The target is the probable chemoreceptor glutamine deamidase CheD from Methanocella.

Target sequence: MGDIAVARNAGILTIIGLGSCVGVALYYPKGRIGGLAHIMLPDSSRSRPGTVMEKYADVGLPTMVDRMKKLGADPIGMTARLVGGASMFKGPAGNGTGVFNIGESNVAACRNCLKAQKIRIAGEEVLGNKGRTMRFDLATGKIVVRYVDGVTLEL

Starting nanobody, numbered sequentially like the target: QVQLQESGGGSVQPGGSLTLSCAASGYTSGIRQEGWFRQAPGKENEGVAAIVVELEWPTYADSVKGRFTISRDNAKDTVYLRMNSLKPEDTAIYYCASLLYDPRTLLYYNYWGQGTQVTVSS

Modelled complex:
Amino acid sequence: MGDIAVARNAGILTIIGLGSCVGVALYYPKGRIGGLAHIMLPDSSRSRPGTVMEKYADVGLPTMVDRMKKLGADPIGMTARLVGGASMFKGPAGNGTGVFNIGESNVAACRNCLKAQKIRIAGEEVLGNKGRTMRFDLATGKIVVRYVDGVTLEL
Amino acid sequence: QVQLQESGGGSVQPGGSLTLSCAASGYTSGIRQEGWFRQAPGKENEGVAAIVVELEWPTYADSVKGRFTISRDNAKDTVYLRMNSLKPEDTAIYYCASLLYDPRTLLYYNYWGQGTQVTVSS
């Protein structure tokens, strides 16, 4: 699976091993049209040539929306759910780790892009310091998040 | 065993330049982010710059933006911090740091170097 998957009617879309990356699920229930994007970096302004641009929130999310629109989805009728964006670095006591905290930047970028697309965020399981796996069932619109210790939750 | 070795510290006049290096060894596979912290006398540690291995998305503290450049030589497994237009307030011990994330196990690890002194004074 590439960085973006879009489908309709049925199927399970999965991202395994979300650390600082953010999984963005979009669902348009009227047509059971869904998308799942694996966002690794907040924006393409610092990209190097030859990089797969869909890894950046500012490119990947509009691309996913466009693909869903081609299947008949309307952004006003979509909802979004975000998973990931963990802080994977713990510095020495008392330091600021902002330059290392790409997860927070990814979440902020995804939220900003979705707001610009006028897509409502219906749920989030983001930030914190633990890795996650995300499963998105297109038939129901349900998302299950799993942690390494086996704990799961429905988002 | 993961090791980070800094080099390139020293004394310079205000306005001078230095380049720090951090050579890494002993990593297992995984996703890495690397960068630099500094600790000035009487102050808390400050994150200075970081870069995502392979994707190169650099990040800088506001206090160094436009003056410092982080870069990486993937063949040498070495990250660099080029410091231009140095000021007395840049005086600090600079530490190389890294994060290794294994998406298979969902575990992550942080590693630190020993530090290298940078002094900016007349």

All structures and binding effects here are model predictions, and experiments might show something different.

## Leu55→Phe

Q: Binder Leu55, in CDR2, rests against target Leu41. Is Leu55→Phe a predicted improvement over the starting sequence?

A: Yes, an improvement, and it becomes the parent sequence. Phe55 keeps Leu41 and adds target Met40, Thr51 and Lys55, so the larger ring probably covers more nonpolar surface.

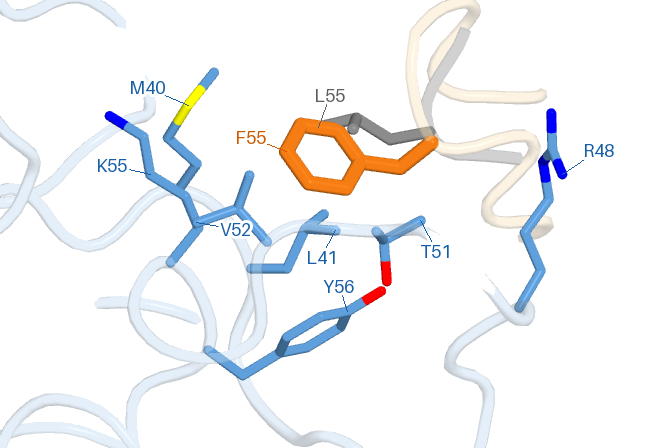
Leu55→Phe near target Met40, Leu41, Thr51 and Lys55, with the old side chain gray, the new one orange and target residues blue. The close-ups each come from a single predicted structure, whose polar contacts are dashed; the text counts only contacts that most of the models share.

## Pro103→Phe

Q: Pro103, in CDR3, touches target Gly17. Is Pro103→Phe neutral for predicted binding?

A: No, it's detrimental. Phe103 finds no lasting contact, and binder Tyr101 loses several with target Gly17 to Gly19. Proline's rigidity may help shape this loop.

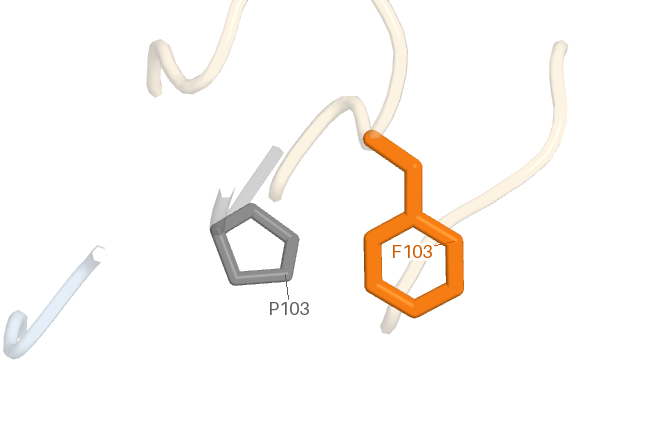
Pro103→Phe, with the old binder overlaid on the new pose and no target residue near enough to draw.

## Gly30→Ser and Glu34→Met

Q: In CDR1, Gly30 has no steady contact and Glu34 only grazes target Phe100. With Gly30→Ser and Glu34→Met, is the modelled binder stronger or weaker than the parent sequence?

A: Stronger, and both edits are kept. Neither position gains a contact, and changes elsewhere are mixed, so the contacts don't explain the gain.

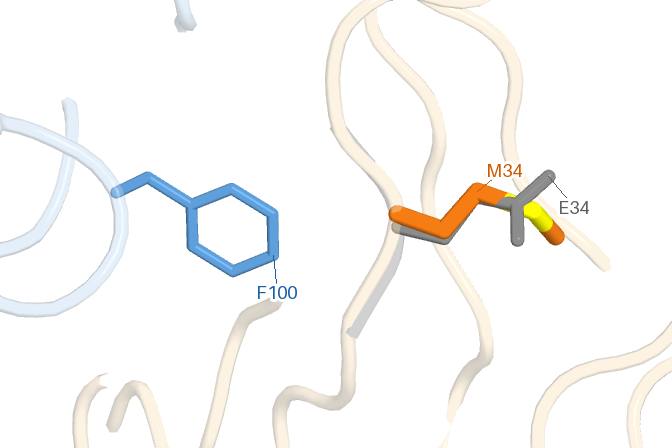
Glu34→Met beside target Phe100.

## Gly35→Val and Leu99→Ile

Q: Gly35, in CDR1, brushes target Phe100, while Leu99, in CDR3, lies against target Met88 and Phe89. Are Gly35→Val and Leu99→Ile a good or bad idea?

A: A bad idea; predicted binding drops. Ile99 keeps both partners and Val35 meets Phe89 and Phe100, but binder Ala50 loses Phe100. Valine may crowd these rings, though either edit could be responsible.

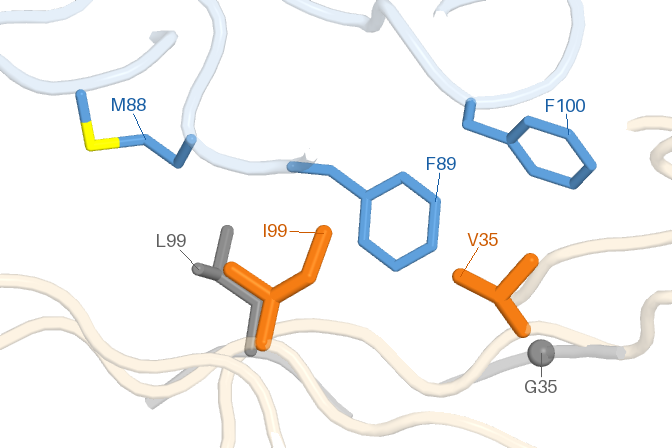
Gly35→Val and Leu99→Ile with target Met88, Phe89 and Phe100.

## Gly35→Leu and Val52→Thr

Q: Gly35 sits near target Phe100, and CDR2's Val52 touches target Leu41. If Gly35→Leu and Val52→Thr were made, would you expect a stronger or weaker binder?

A: Much weaker, by prediction, with no reliable binding arrangement emerging. Leucine may be too bulky, or threonine's hydroxyl may sit poorly against greasy Leu41.

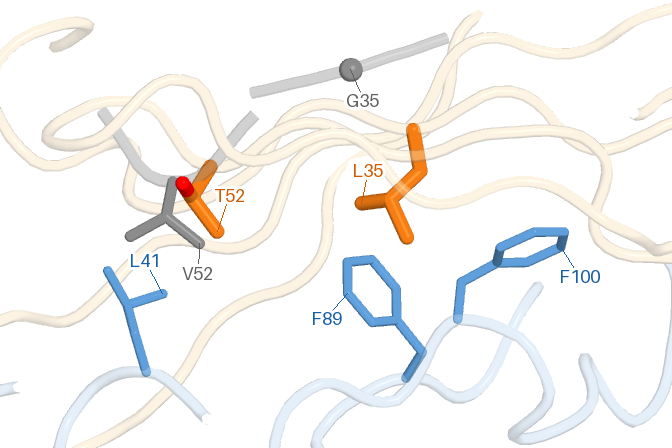
Gly35→Leu and Val52→Thr with target Leu41, Phe89 and Phe100.

## Glu56→Gln and Trp57→Glu

Q: In CDR2, Glu56 forms a salt bridge with target Arg48, and Trp57 contacts target Leu41, Pro42, Arg46 and Ile102. Do Glu56→Gln and Trp57→Glu compromise predicted recognition?

A: Yes, severely, and the binder's placement becomes uncertain. Glutamine cannot form the salt bridge, and glutamate replaces a broad ring with a charge. Both probably cost something.

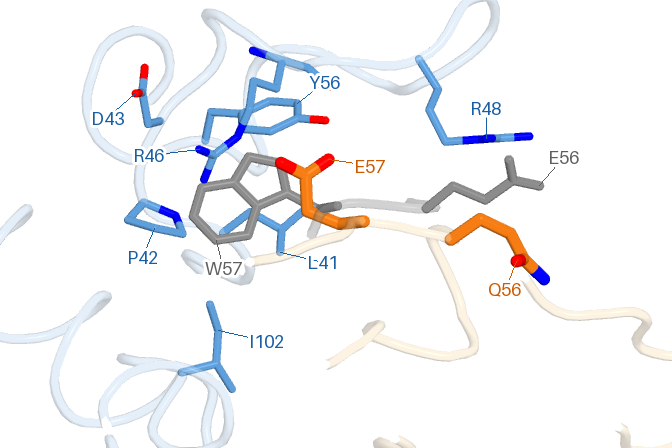
Glu56→Gln and Trp57→Glu with target Leu41, Pro42, Arg46, Arg48 and Ile102.

## Ser30→Gly and Phe55→Leu

Q: Ser30 has no steady partner, while Phe55 now touches target Met40, Leu41, Thr51, Lys55 and Tyr56. Does reverting both, with Ser30→Gly and Phe55→Leu, improve on the parent sequence?

A: No, it's a predicted step backward, despite a new salt bridge from binder Glu54 to target Lys55. Gly30 remains uninvolved, and Leu55 keeps every partner except Met40. That fits the earlier preference for phenylalanine, though Ser30 may also matter.

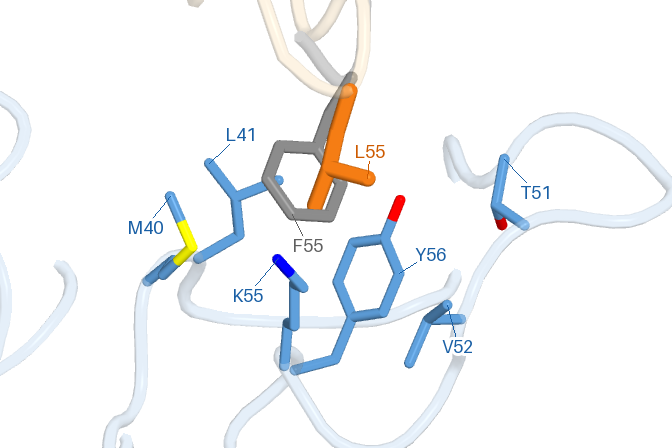
Phe55→Leu with target Met40, Leu41, Thr51, Lys55 and Tyr56.

## Val52→Leu and Tyr101→Leu

Q: Val52 rests on target Leu41, and CDR3's Tyr101 on target Gly17. Are Val52→Leu and Tyr101→Leu neutral for modelled binding?

A: No, they're strongly detrimental. Leu52 trades Leu41 for target Ile102, Leu101 has no steady contact, and binder Phe55 loses target Thr51. Tyrosine's flat ring may suit the exposed glycine backbone, but the two effects can't be separated.

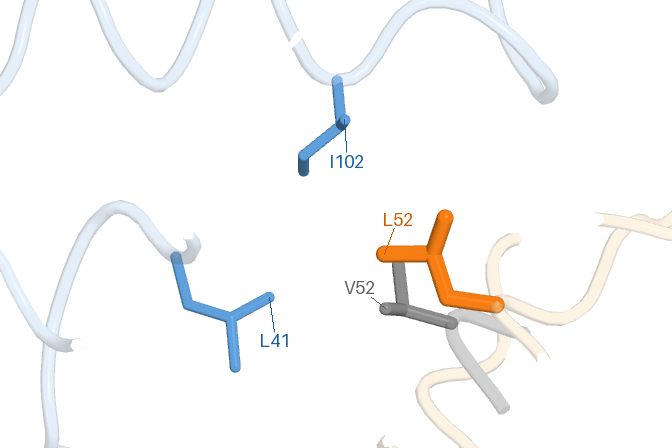
Val52→Leu with target Leu41 and Ile102.

## Trp57→Ile and Leu107→Met

Q: Trp57 spans target Leu41, Pro42, Arg46 and Ile102, and CDR3's Leu107 touches target Val148. Which better describes the variant with Trp57→Ile and Leu107→Met, stronger or weaker?

A: Far weaker in the prediction, which offers no trustworthy arrangement. Isoleucine is nonpolar, so position 57 may need tryptophan's breadth as well as its greasiness, although Met107 could share the blame.

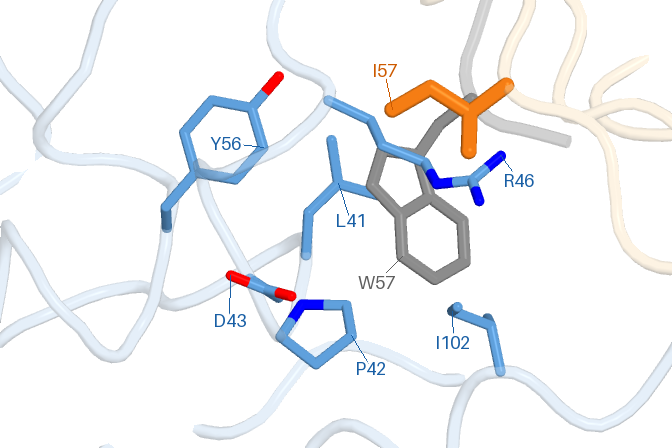
Trp57→Ile with target Leu41, Pro42, Arg46 and Ile102.

## Ala50→Gly and Leu107→Val

Q: Ala50, in CDR2, meets target Val99 and Phe100, and Leu107 meets target Val148. Ala50→Gly with Leu107→Val: good idea or bad?

A: Bad; computed affinity falls. Gly50 only skims its partners, and Val107 no longer holds Val148. Both shorter residues probably leave gaps.

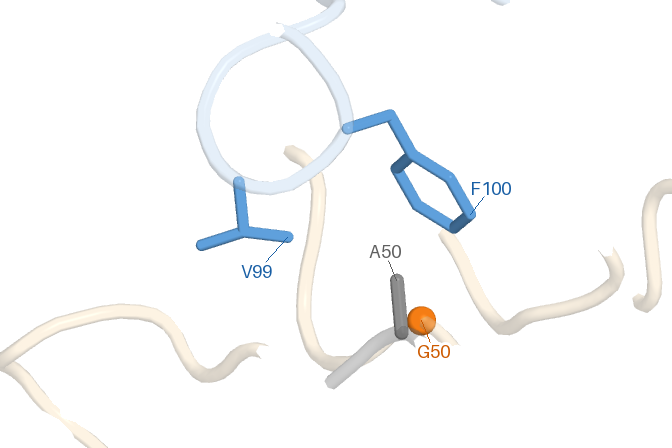
Ala50→Gly with target Val99 and Phe100.

## Ser98→Ile and Asn110→Phe

Q: In CDR3, Ser98 grazes target Phe89, while Asn110 touches that ring and hydrogen-bonds to target Lys90's backbone. Would Ser98→Ile and Asn110→Phe give a stronger or weaker binder?

A: A much weaker one is predicted. Ile98 has no steady contact. Phe110 reaches target Phe89, Gly91, Pro92, Thr97 and Phe100 but cannot make the hydrogen bond, and binder Phe37 loses Phe100. The new ring may displace existing packing, or Ile98 may distort the loop.

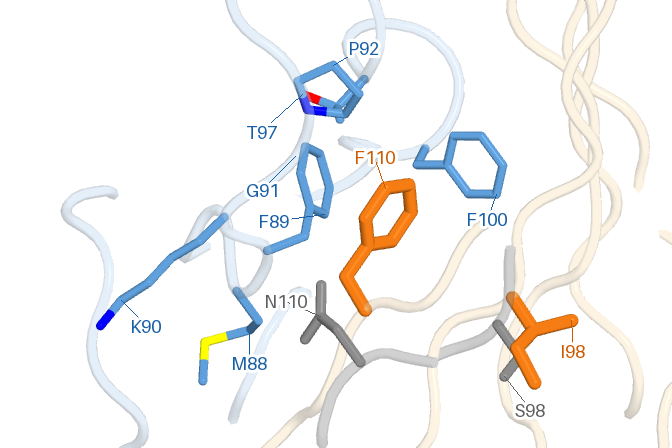
Ser98→Ile and Asn110→Phe with target Phe89, Lys90, Gly91, Pro92, Thr97 and Phe100.

## Pro58→Phe

Q: The backbone of CDR2's Pro58 hydrogen-bonds to target Arg46. Does Pro58→Phe compromise modelled recognition?

A: Yes, it does. Phe58 keeps the bond and adds nothing, so contacts don't account for the drop. Proline may brace the backbone beside binder Trp57.

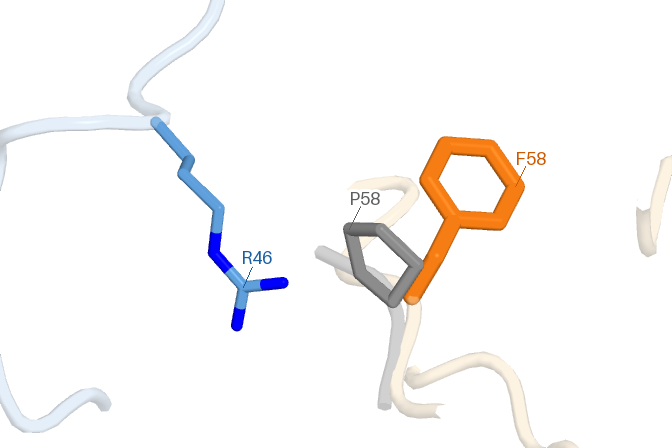
Pro58→Phe with target Arg46.

## Val52→Arg

Q: Val52 sits against target Leu41. Is Val52→Arg an improvement over the parent sequence?

A: No, predicted binding declines. Arg52 hydrogen-bonds to target Met40's backbone and reaches Ile102, but gives up Leu41, while binder Phe55 again loses target Thr51. Together with the threonine and leucine variants, this suggests a compact, nonpolar residue fits best.

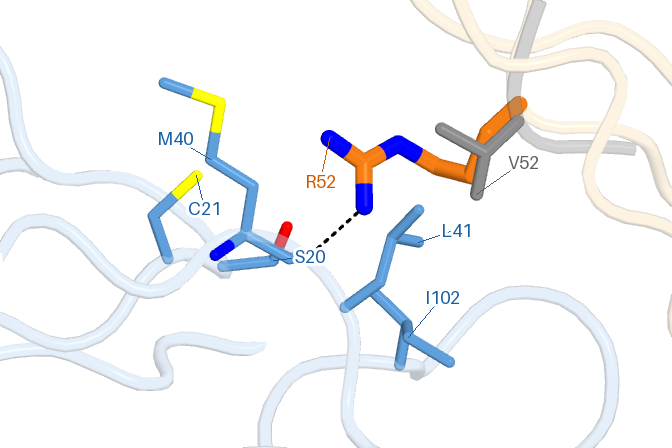
Val52→Arg with target Met40, Leu41 and Ile102.

## Thr59→Tyr and Tyr108→Trp

Q: CDR2's Thr59 touches target Val99 and hydrogen-bonds to its backbone. CDR3's Tyr108 lies against target Gly19 and Met88, with hydrogen bonds to the Gly17 and Gly19 backbone. Are Thr59→Tyr and Tyr108→Trp neutral?

A: No, they're predicted to be beneficial, and both join the parent sequence. Those hydrogen bonds disappear, but Tyr59 moves onto target Phe100 and Ile102, and Trp108 keeps Gly19 and Met88. Binder Trp112 also gains a hydrogen bond to target Lys90's backbone. Broader aromatic packing may outweigh the losses, though neither edit is tested alone.

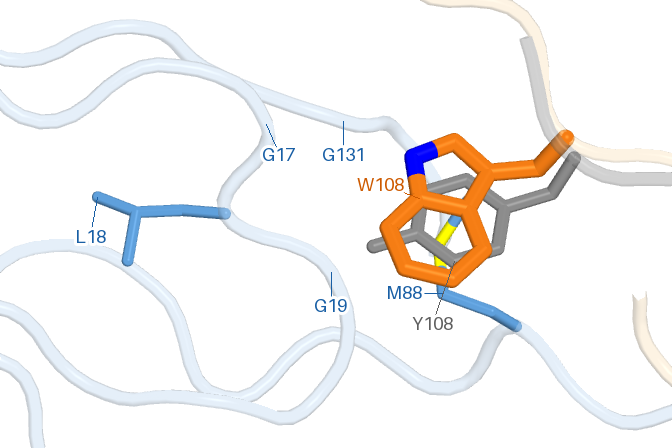
Tyr108→Trp with target Gly17, Gly19 and Met88.

## Gly35→Asp

Q: Gly35 now lightly touches target Phe89. Is the Gly35→Asp variant a stronger or weaker binder than the parent sequence?

A: A far weaker one, as modelled. Asp35 presses against Phe89, the binder shifts, and its framework Phe37 loses target Lys90 and Gly91. Burying a charge is probably costly, and the valine and leucine variants also suggest little room here.

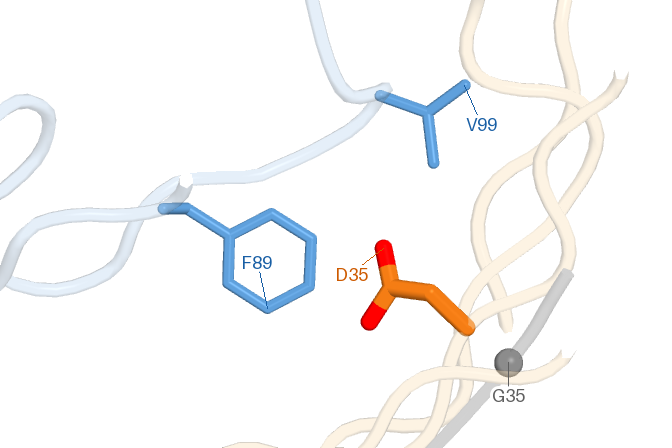
Gly35→Asp with target Phe89 and Val99, and the old binder overlaid on the new pose.

## What CheD asks of a binder

The best design carries Gly30→Ser, Glu34→Met, Leu55→Phe, Thr59→Tyr and Tyr108→Trp. Its predicted binding is far better than the starting sequence's, with a confidently modelled interface.

Final sequence: QVQLQESGGGSVQPGGSLTLSCAASGYTSSIRQMGWFRQAPGKENEGVAAIVVEFEWPYYADSVKGRFTISRDNAKDTVYLRMNSLKPEDTAIYYCASLLYDPRTLLWYNYWGQGTQVTVSS

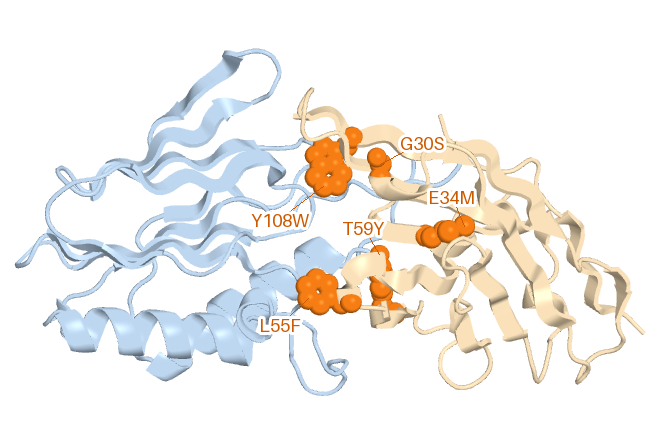
The final complex, with the target pale blue, the binder pale orange and side chains that differ from the start as orange spheres.

Around target Leu41, the predictions favor broad aromatics at binder positions 55 and 57 beside compact Val52, with acidic Glu56 facing target Arg48.

Around target Met88, Phe89 and Phe100, they favor nonpolar packing from binder Phe37, Ala50, Tyr59, Leu99 and Trp108, with Gly35 leaving space. Binder Asn110 and Trp112 supply hydrogen bonds to the target backbone at Lys90, while Tyr101 and Leu107 cover target Gly17 and Val148.

They disfavor bulk or charge at binder position 35, phenylalanine in place of Pro58 or Pro103, and shrinking side chains that already fit, though much of this evidence comes from paired edits. Extra contacts alone do not ensure stronger predicted binding.